# Tuning a nanobody against an Acinetobacter JAB domain protein

The target, a JAB domain-containing protein from Acinetobacter (possibly a single domain of it): MHDEYFQISFNDLDLSISKSVYDLWLKFRQINHYDTEACGVLIGTKDFANNHYCIESVTVPMSKEIRTKYSFTMKDRRHQQIVDKAYLDSNGTSIYLGTWHSHPQAIPIPSHIDYEDWQRCLKRNPDRNLFFIIIGLEQIKIVIHMNDEFMDRSLLIENKDI

The starting nanobody, a 122-residue VHH: QVQLVESGGGSVQPGESLRLSCQASGRSISNFIMAWYRQAPGKQRELVARIDQDGIRLYGDSAWGRFTISRDNTRNTVYLQMTSLNVEDTAVYYCNGRFVEGGRLKGGEDYWGRGTQVTVSS

In silico complex, binder last:
Amino acid sequence: MHDEYFQISFNDLDLSISKSVYDLWLKFRQINHYDTEACGVLIGTKDFANNHYCIESVTVPMSKEIRTKYSFTMKDRRHQQIVDKAYLDSNGTSIYLGTWHSHPQAIPIPSHIDYEDWQRCLKRNPDRNLFFIIIGLEQIKIVIHMNDEFMDRSLLIENKDI
Amino acid sequence: QVQLVESGGGSVQPGESLRLSCQASGRSISNFIMAWYRQAPGKQRELVARIDQDGIRLYGDSAWGRFTISRDNTRNTVYLQMTSLNVEDTAVYYCNGRFVEGGRLKGGEDYWGRGTQVTVSS
Repeated sequence: MHDEYFQISFNDLDLSISKSVYDLWLKFRQINHYDTEACGVLIGTKDFANNHYCIESVTVPMSKEIRTKYSFTMKDRRHQQIVDKAYLDSNGTSIYLGTWHSHPQAIPIPSHIDYEDWQRCLKRNPDRNLFFIIIGLEQIKIVIHMNDEFMDRSLLIENKDI
Repeated sequence: QVQLVESGGGSVQPGESLRLSCQASGRSISNFIMAWYRQAPGKQRELVARIDQDGIRLYGDSAWGRFTISRDNTRNTVYLQMTSLNVEDTAVYYCNGRFVEGGRLKGGEDYWGRGTQVTVSS
């Protein structure tokens, strides 16, 4: 183990998130009122034997990607190209694990639009659990869909990390 | 005001296990981020593990799959289960607490215990 990591448990499922991914997310907080929503995809691995997912990298907003302050629609094909490359380069072990996006609130609350988008992601990926991450100013919300319901946990952003 | 008292340290052989406890008094830890740090002779204090009020854990690289932090708010206690210990784990282990209110870290001082010695030697 080379990096610090967060570990989140959801019943019998464990999620690990590298500290480097967390540090990257902090750069995309919407601190100023003119900041636009940032978004990307989650890439990582699943350990079959232990029901354990690791988020090891994420994509970030691309140059000239269309973004708005209030909407989350990831249409830039470069995100998918990065996922496809990670899958090939890892001989099939690095996979798509879900999405992240920013909110301008201190404590992020998923919107109706967020839930609709997540349901579409789930329909496209029925073979795995997906994680949905919302980066607020003071908290990161970690969402999973399990047993026909959404569950969440909140990670506090420490002042020393800002 | 919170007081933190560590226990469970001692001398063990490589490969053995120890369970450290941190008993809090004065206030409930339910609204605290709790952590274990350690300091070996001649080294800087380093994070071993942290657990927040929502149960999310952060593990430092020294813990890497061998250590587990947990909390029992009803007993006002935080634990560090250490397995597969080696000589490099020899250190004083410190309990730390930081208050959270309204879903936010409150400014102010960290609370620290006095530490418990863990010694791993053959």

The site includes target strands Tyr5 to Ser9 and Arg153 to Leu156, which the binder meets mainly with CDR2. Nearby are two acidic loop residues: target Glu158 faces both CDR2 and CDR3, and target Glu138 faces CDR3. Numbering is sequential along each chain, not an antibody scheme.

All structures and binding effects here are computed predictions, not measurements. Each trial is compared with the reference, meaning the best design so far. Substitutions are always in the binder.

## CDR2 and CDR3 across the site

Trial 1 combines D52G and R57D. Binder Asp52 grazes target Ser154, Leu155 and Leu156, while Arg57 pairs backbones with target Gln7 and hydrogen-bonds to Ser9. The predicted change in binding is a large decrease, and the variant cannot be placed reliably. A short, acidic aspartate may not reach Ser9 as arginine does, and glycine may loosen CDR2.

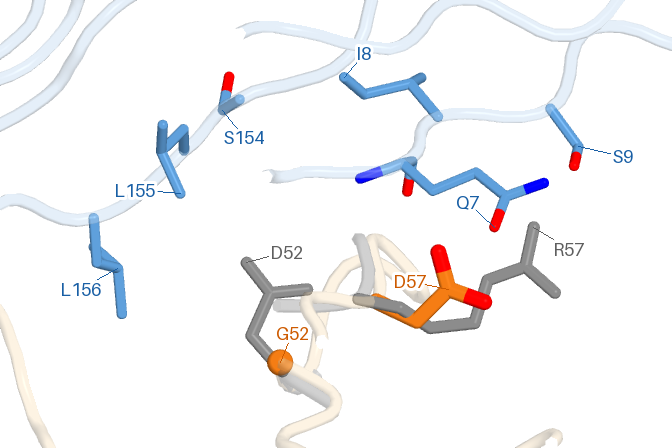
R57D and D52G laid onto the reference pose near target Gln7, Ser9 and Leu156, with old side chains gray, new ones orange and target residues blue. Throughout, dashed lines are the polar contacts of just the one model drawn; a bond that most other predictions lack is treated as absent in the text.

Trial 2 makes Q53F, R104N and L105F. Binder Gln53 brushes target Leu156, Arg104 forms a salt bridge with target Glu138, and Leu105 rests against target Glu158. The computed binding call is a heavy loss, with no trustworthy complex to inspect. Asparagine cannot supply the charge for that bridge, and either new ring could crowd the interface.

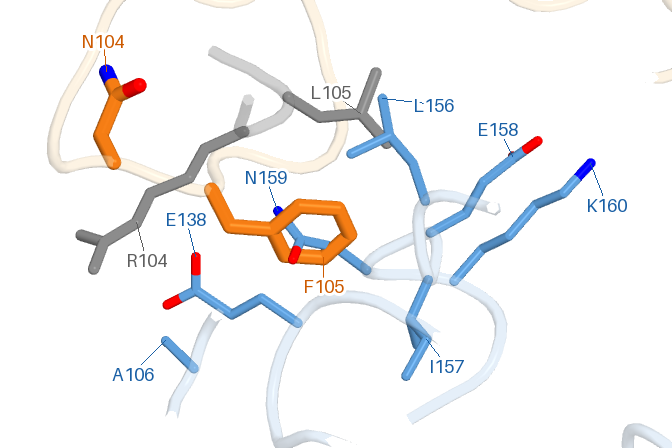
L105F and R104N laid onto the reference pose beside target Glu138 and Glu158.

Trial 3 brings R50Y, I56M and Y59L. Binder Arg50 is salt-bridged to target Glu158, and Ile56 nestles against target Ile8, Arg153 and Leu155. Tyr59 lies along target Tyr5 and Gln7, pairing backbones with Tyr5. I'd call this a predicted loser by a wide margin. Its position on the target is uncertain, but removing a charge pair while reshaping the packing plausibly costs too much.

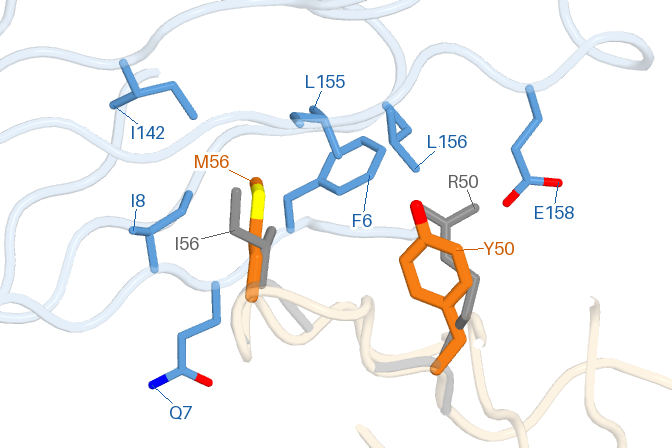
I56M and R50Y laid onto the reference pose near target Ile8, Leu155 and Glu158.

## The target's N-terminal strand and its neighbors

Trial 4 pairs Y59N with R104K, changing the binder's ring against target Tyr5 and Gln7 and its partner for target Glu138. All told, the variant is predicted to bind more weakly. Lys104 keeps the salt bridge, and Asn59 keeps the Tyr5 contacts but loses Gln7. Binder Ile56 and Trp64 pick up target Phe6 and His2, respectively. I suspect the smaller side chain at 59 covers too little of the strand, though the lysine could contribute.

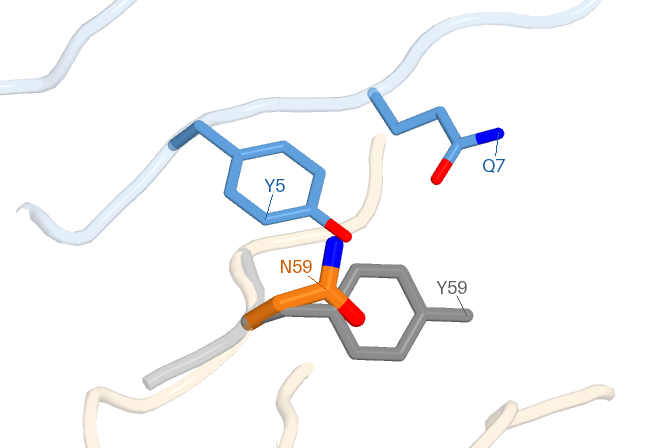
Y59N beside target Tyr5 and Gln7.

Trial 5 introduces I33L, L58M and R98I. Binder Ile33 in CDR1 skims target Leu156, and Leu58 sits against target Tyr5 and Phe6. Arg98 bridges to target Glu158, close to the like charge of target Lys160. The set makes for a much worse predicted binder, with no dependable docking. Isoleucine removes any repulsion from Lys160 but also the attraction to Glu158, which may matter more.

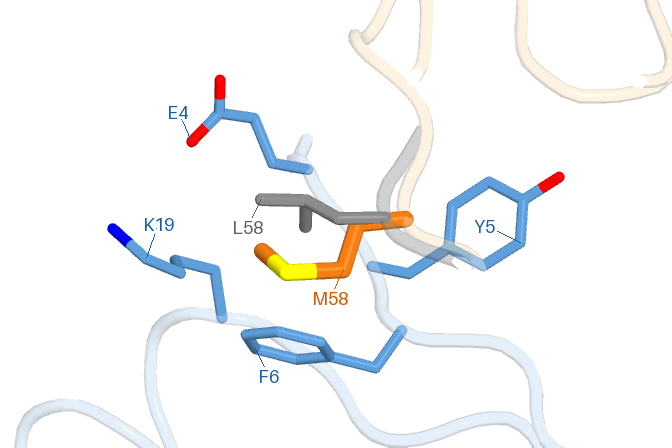
L58M laid onto the reference pose near target Tyr5 and Phe6.

Trial 6 makes R57Y and L58V, where binder Arg57 holds target Gln7 and Ser9 and Leu58 contacts target Tyr5 and Phe6. Placed in the reference, they shift predicted binding sharply for the worse, and no convincing arrangement emerges. Valine may fall short of the aromatic rings, and rigid tyrosine may be a poor stand-in for arginine.

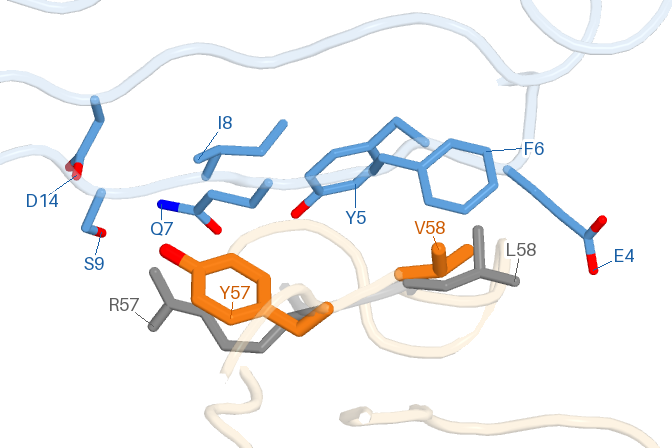
R57Y and L58V laid onto the reference pose along target Tyr5, Phe6, Gln7 and Ser9.

Trial 7 combines D54S, G55N and Y59W. Binder Asp54 lies against target Arg153 and hydrogen-bonds with it and the Ser154 backbone. Gly55 grazes target Gln7, and Tyr59 covers Tyr5 and Gln7. Predicted binding decreases.

Ser54 makes no lasting contact, binder Ile56 loses Arg153, and Asn55 still only grazes Gln7. Trp59 keeps the backbone pairing but trades its packing for a hydrogen bond to Gln7. Binder Asp61 gains target His2 and Trp64 gains target Tyr5, but these apparently cannot offset the losses, particularly around Arg153.

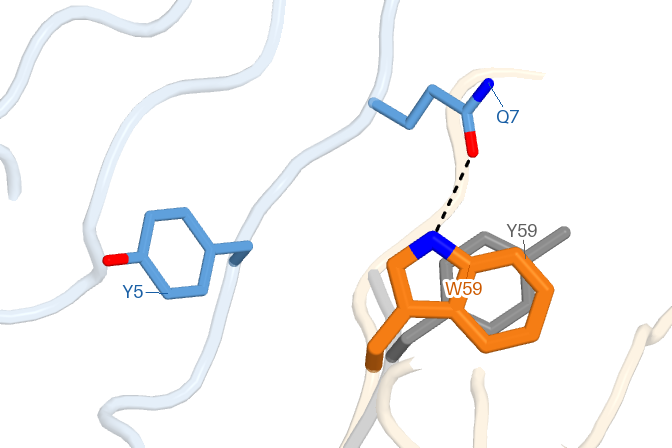
Y59W next to target Tyr5 and Gln7.

## CDR3 and the Glu158 loop

Trial 8 makes D54E, R98Y and G102M. Binder Asp54 engages target Arg153 and Ser154, Arg98 pairs with target Glu158, and Gly102 brushes target Ile107. The binding call is a large predicted loss, and the binding geometry is unresolved. Tyrosine gives up the charge at 98, glutamate may overshoot aspartate's partners, and methionine may restrict the CDR3 backbone.

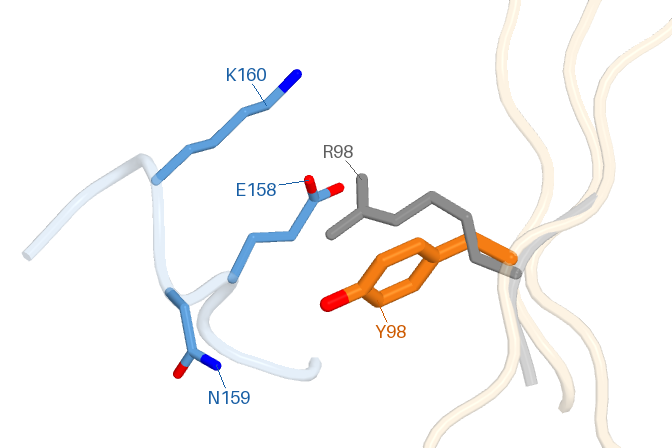
R98Y laid onto the reference pose by target Glu158 and Lys160.

Trial 9 introduces G107E and G108D, replacing two CDR3 glycines that have no persistent contact with the target. I'd call this pair a winner for predicted binding, and it becomes the reference. Glu107 hydrogen-bonds to target Asn159, Asp108 stays out of contact, and binder Trp64 gains target His2. The added bond could explain the gain, as could a less floppy loop.

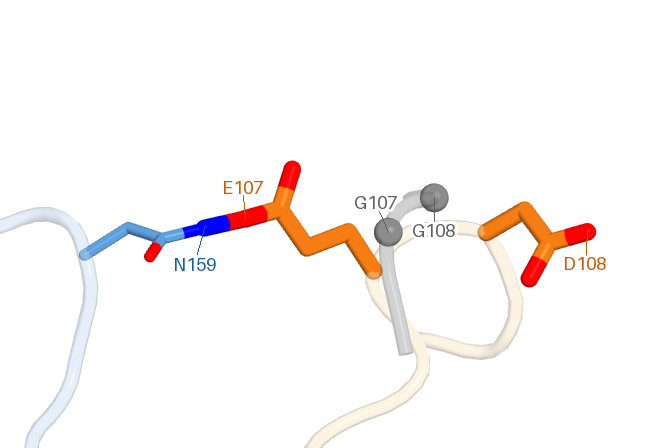
G107E and G108D near target Asn159.

Trial 10 pairs I33M with L105V. In the new reference, binder Ile33 has no steady partner and Leu105 only skims target Glu158. All told, the variant is expected to bind about as well, so neither substitution is kept. Met33 reaches target Leu156 and Glu158, while Val105 touches both lightly. Binder Asp54 loses its bond to the target Ser154 backbone, so gains and losses may cancel.

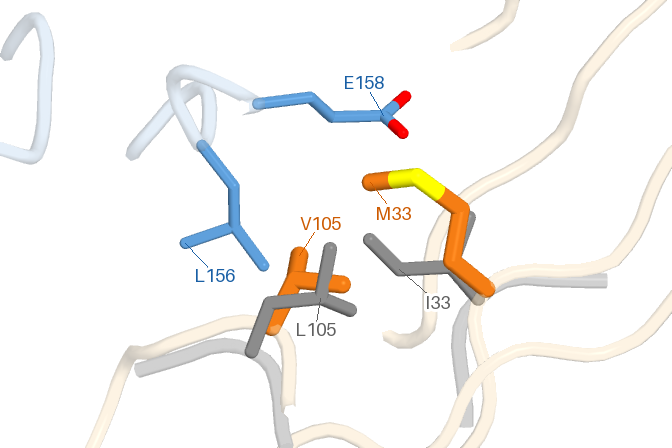
I33M and L105V beside target Leu156 and Glu158.

## Along both strands to Glu158

Trial 11 makes R57K, Y59W and L105F. Binder Arg57 engages target Gln7 and Ser9, Tyr59 covers target Tyr5 and Gln7, and Leu105 grazes target Glu158. Together they make for a far worse predicted binder, with no reliable placement. Lysine keeps the charge but lacks arginine's flat hydrogen-bonding head, and the larger rings may fit poorly. Any of them could be responsible.

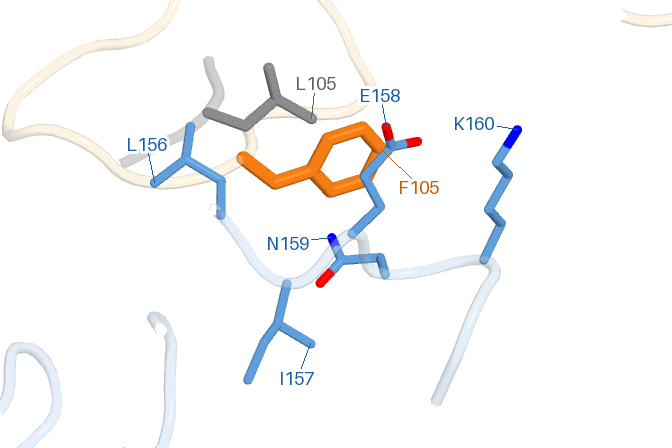
L105F laid onto the reference pose near target Leu156, Glu158 and Lys160.

Trial 12 combines N31D and R98K. Binder Asn31 in CDR1 has no regular target contact, and Arg98 bridges to target Glu158. In the reference, the pair shifts predicted binding unfavorably. Asp31 remains out of contact, Lys98 fails to hold Glu158, and binder Arg57 loses its bond to target Ser9. Those lost interactions probably account for the drop in this variant.

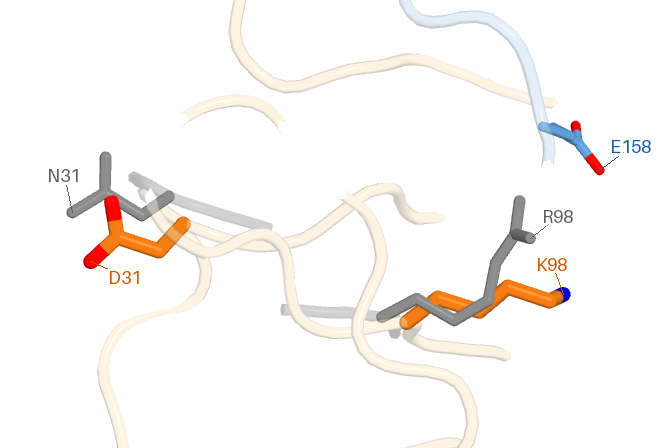
R98K and N31D, with target Glu158.

Trial 13 pairs I56V with Y59W. Binder Ile56 now sits among target Phe6, Ile8, Arg153 and Leu155, and Tyr59 lies along target Tyr5 and Gln7. Predicted binding falls steeply, and the modelled complex is too uncertain to read. Valine may underfill this largely hydrophobic patch. However, every variant carrying Trp59 fares poorly, so I wouldn't blame valine alone.

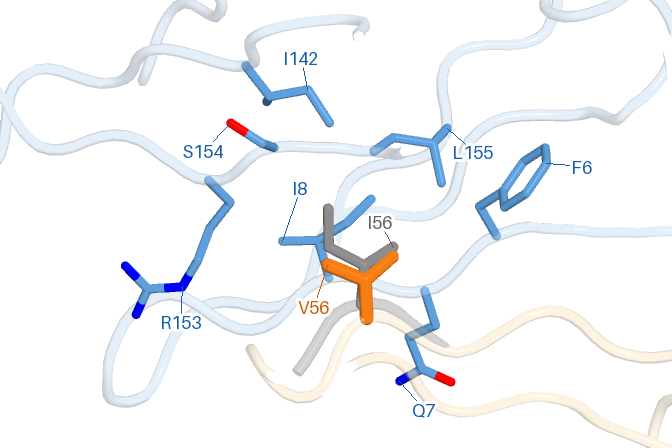
I56V among target Phe6, Ile8, Arg153 and Leu155.

Trial 14 brings I29V, I33M and R98K. Binder Ile29 and Ile33 lack steady target contacts, while Arg98 pairs with target Glu158. The computed binding call is a gain, and all three substitutions enter the reference.

Met33 lies against Glu158, Lys98 holds the salt bridge, and Val29 remains out of contact. Elsewhere, binder Arg50 bonds to the target Leu156 backbone, Asp61 bonds to target Glu4, and Arg104 meets target Ile107. Binder Leu58 and Tyr59 both let go of target Tyr5, which suggests a modest reseating of the nanobody. Given trials 10 and 12, the effects of Met33 and Lys98 seem to depend on their surroundings, and no single substitution earns the credit.

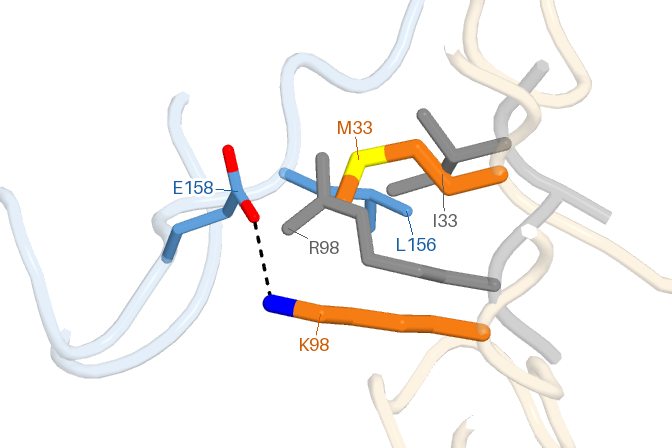
R98K and I33M near target Leu156 and Glu158.

Trial 15 makes D54T and V100I. Binder Asp54 contacts target Arg153 and bonds to the Ser154 backbone, and Val100 leans on target Leu156. I'd call this a heavy loser in predicted binding.

Thr54 only brushes Ser154, while Ile100 keeps Leu156. Binder Arg104 adds packing with target Glu138, and Leu105 with Leu156. However, the new Arg50 and Asp61 bonds disappear, as does the contact between binder Ile56 and target Phe6. As with serine, a short neutral side chain at 54 seems unable to replace aspartate, though V100I may share the blame.

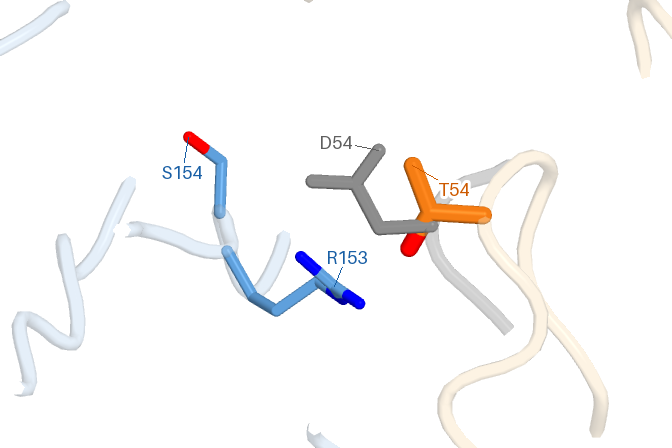
D54T beside target Arg153 and Ser154.

## The whole interface

The best design comes from trial 14 and carries I29V, I33M, R98K, G107E and G108D. It is predicted to bind far better than the start, with a confidently modelled interface.

Its sequence: QVQLVESGGGSVQPGESLRLSCQASGRSVSNFMMAWYRQAPGKQRELVARIDQDGIRLYGDSAWGRFTISRDNTRNTVYLQMTSLNVEDTAVYYCNGKFVEGGRLKEDEDYWGRGTQVTVSS

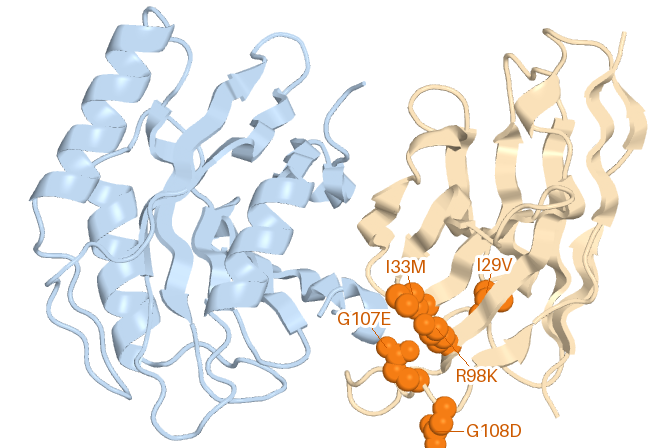
The final complex, with the target pale blue, the binder pale orange and side chains that differ from the start as orange spheres.

Since every trial combines substitutions, the lessons for individual positions are inferences. The predictions favor keeping the CDR2 core. That means aspartate at binder position 54 for target Arg153 and Ser154, and isoleucine at 56 for target Phe6, Ile8 and Leu155. Binder Arg57, Leu58 and Tyr59 suit the target's Phe6 and Gln7 stretch, with Arg57 supplying backbone pairing.

They also favor positive charges facing the target's acids: binder Arg50 and a basic residue at 98 for Glu158, and Arg104 for Glu138. Aliphatic side chains complete this side, with binder Val100 against target Leu156, and Met33 and Leu105 against Glu158. Binder Glu107 offers a hydrogen bond to the target Asn159 backbone, despite sitting near the like charge of Glu158.

The predictions argue against neutralizing binder positions 50, 98 or 104, replacing Asp54 or Arg57, reshaping Ile56, Leu58 or Tyr59, and putting phenylalanine at 105. They favor exploring the edges of the interface, in CDR1 and late CDR3, while leaving the CDR2 sequence intact.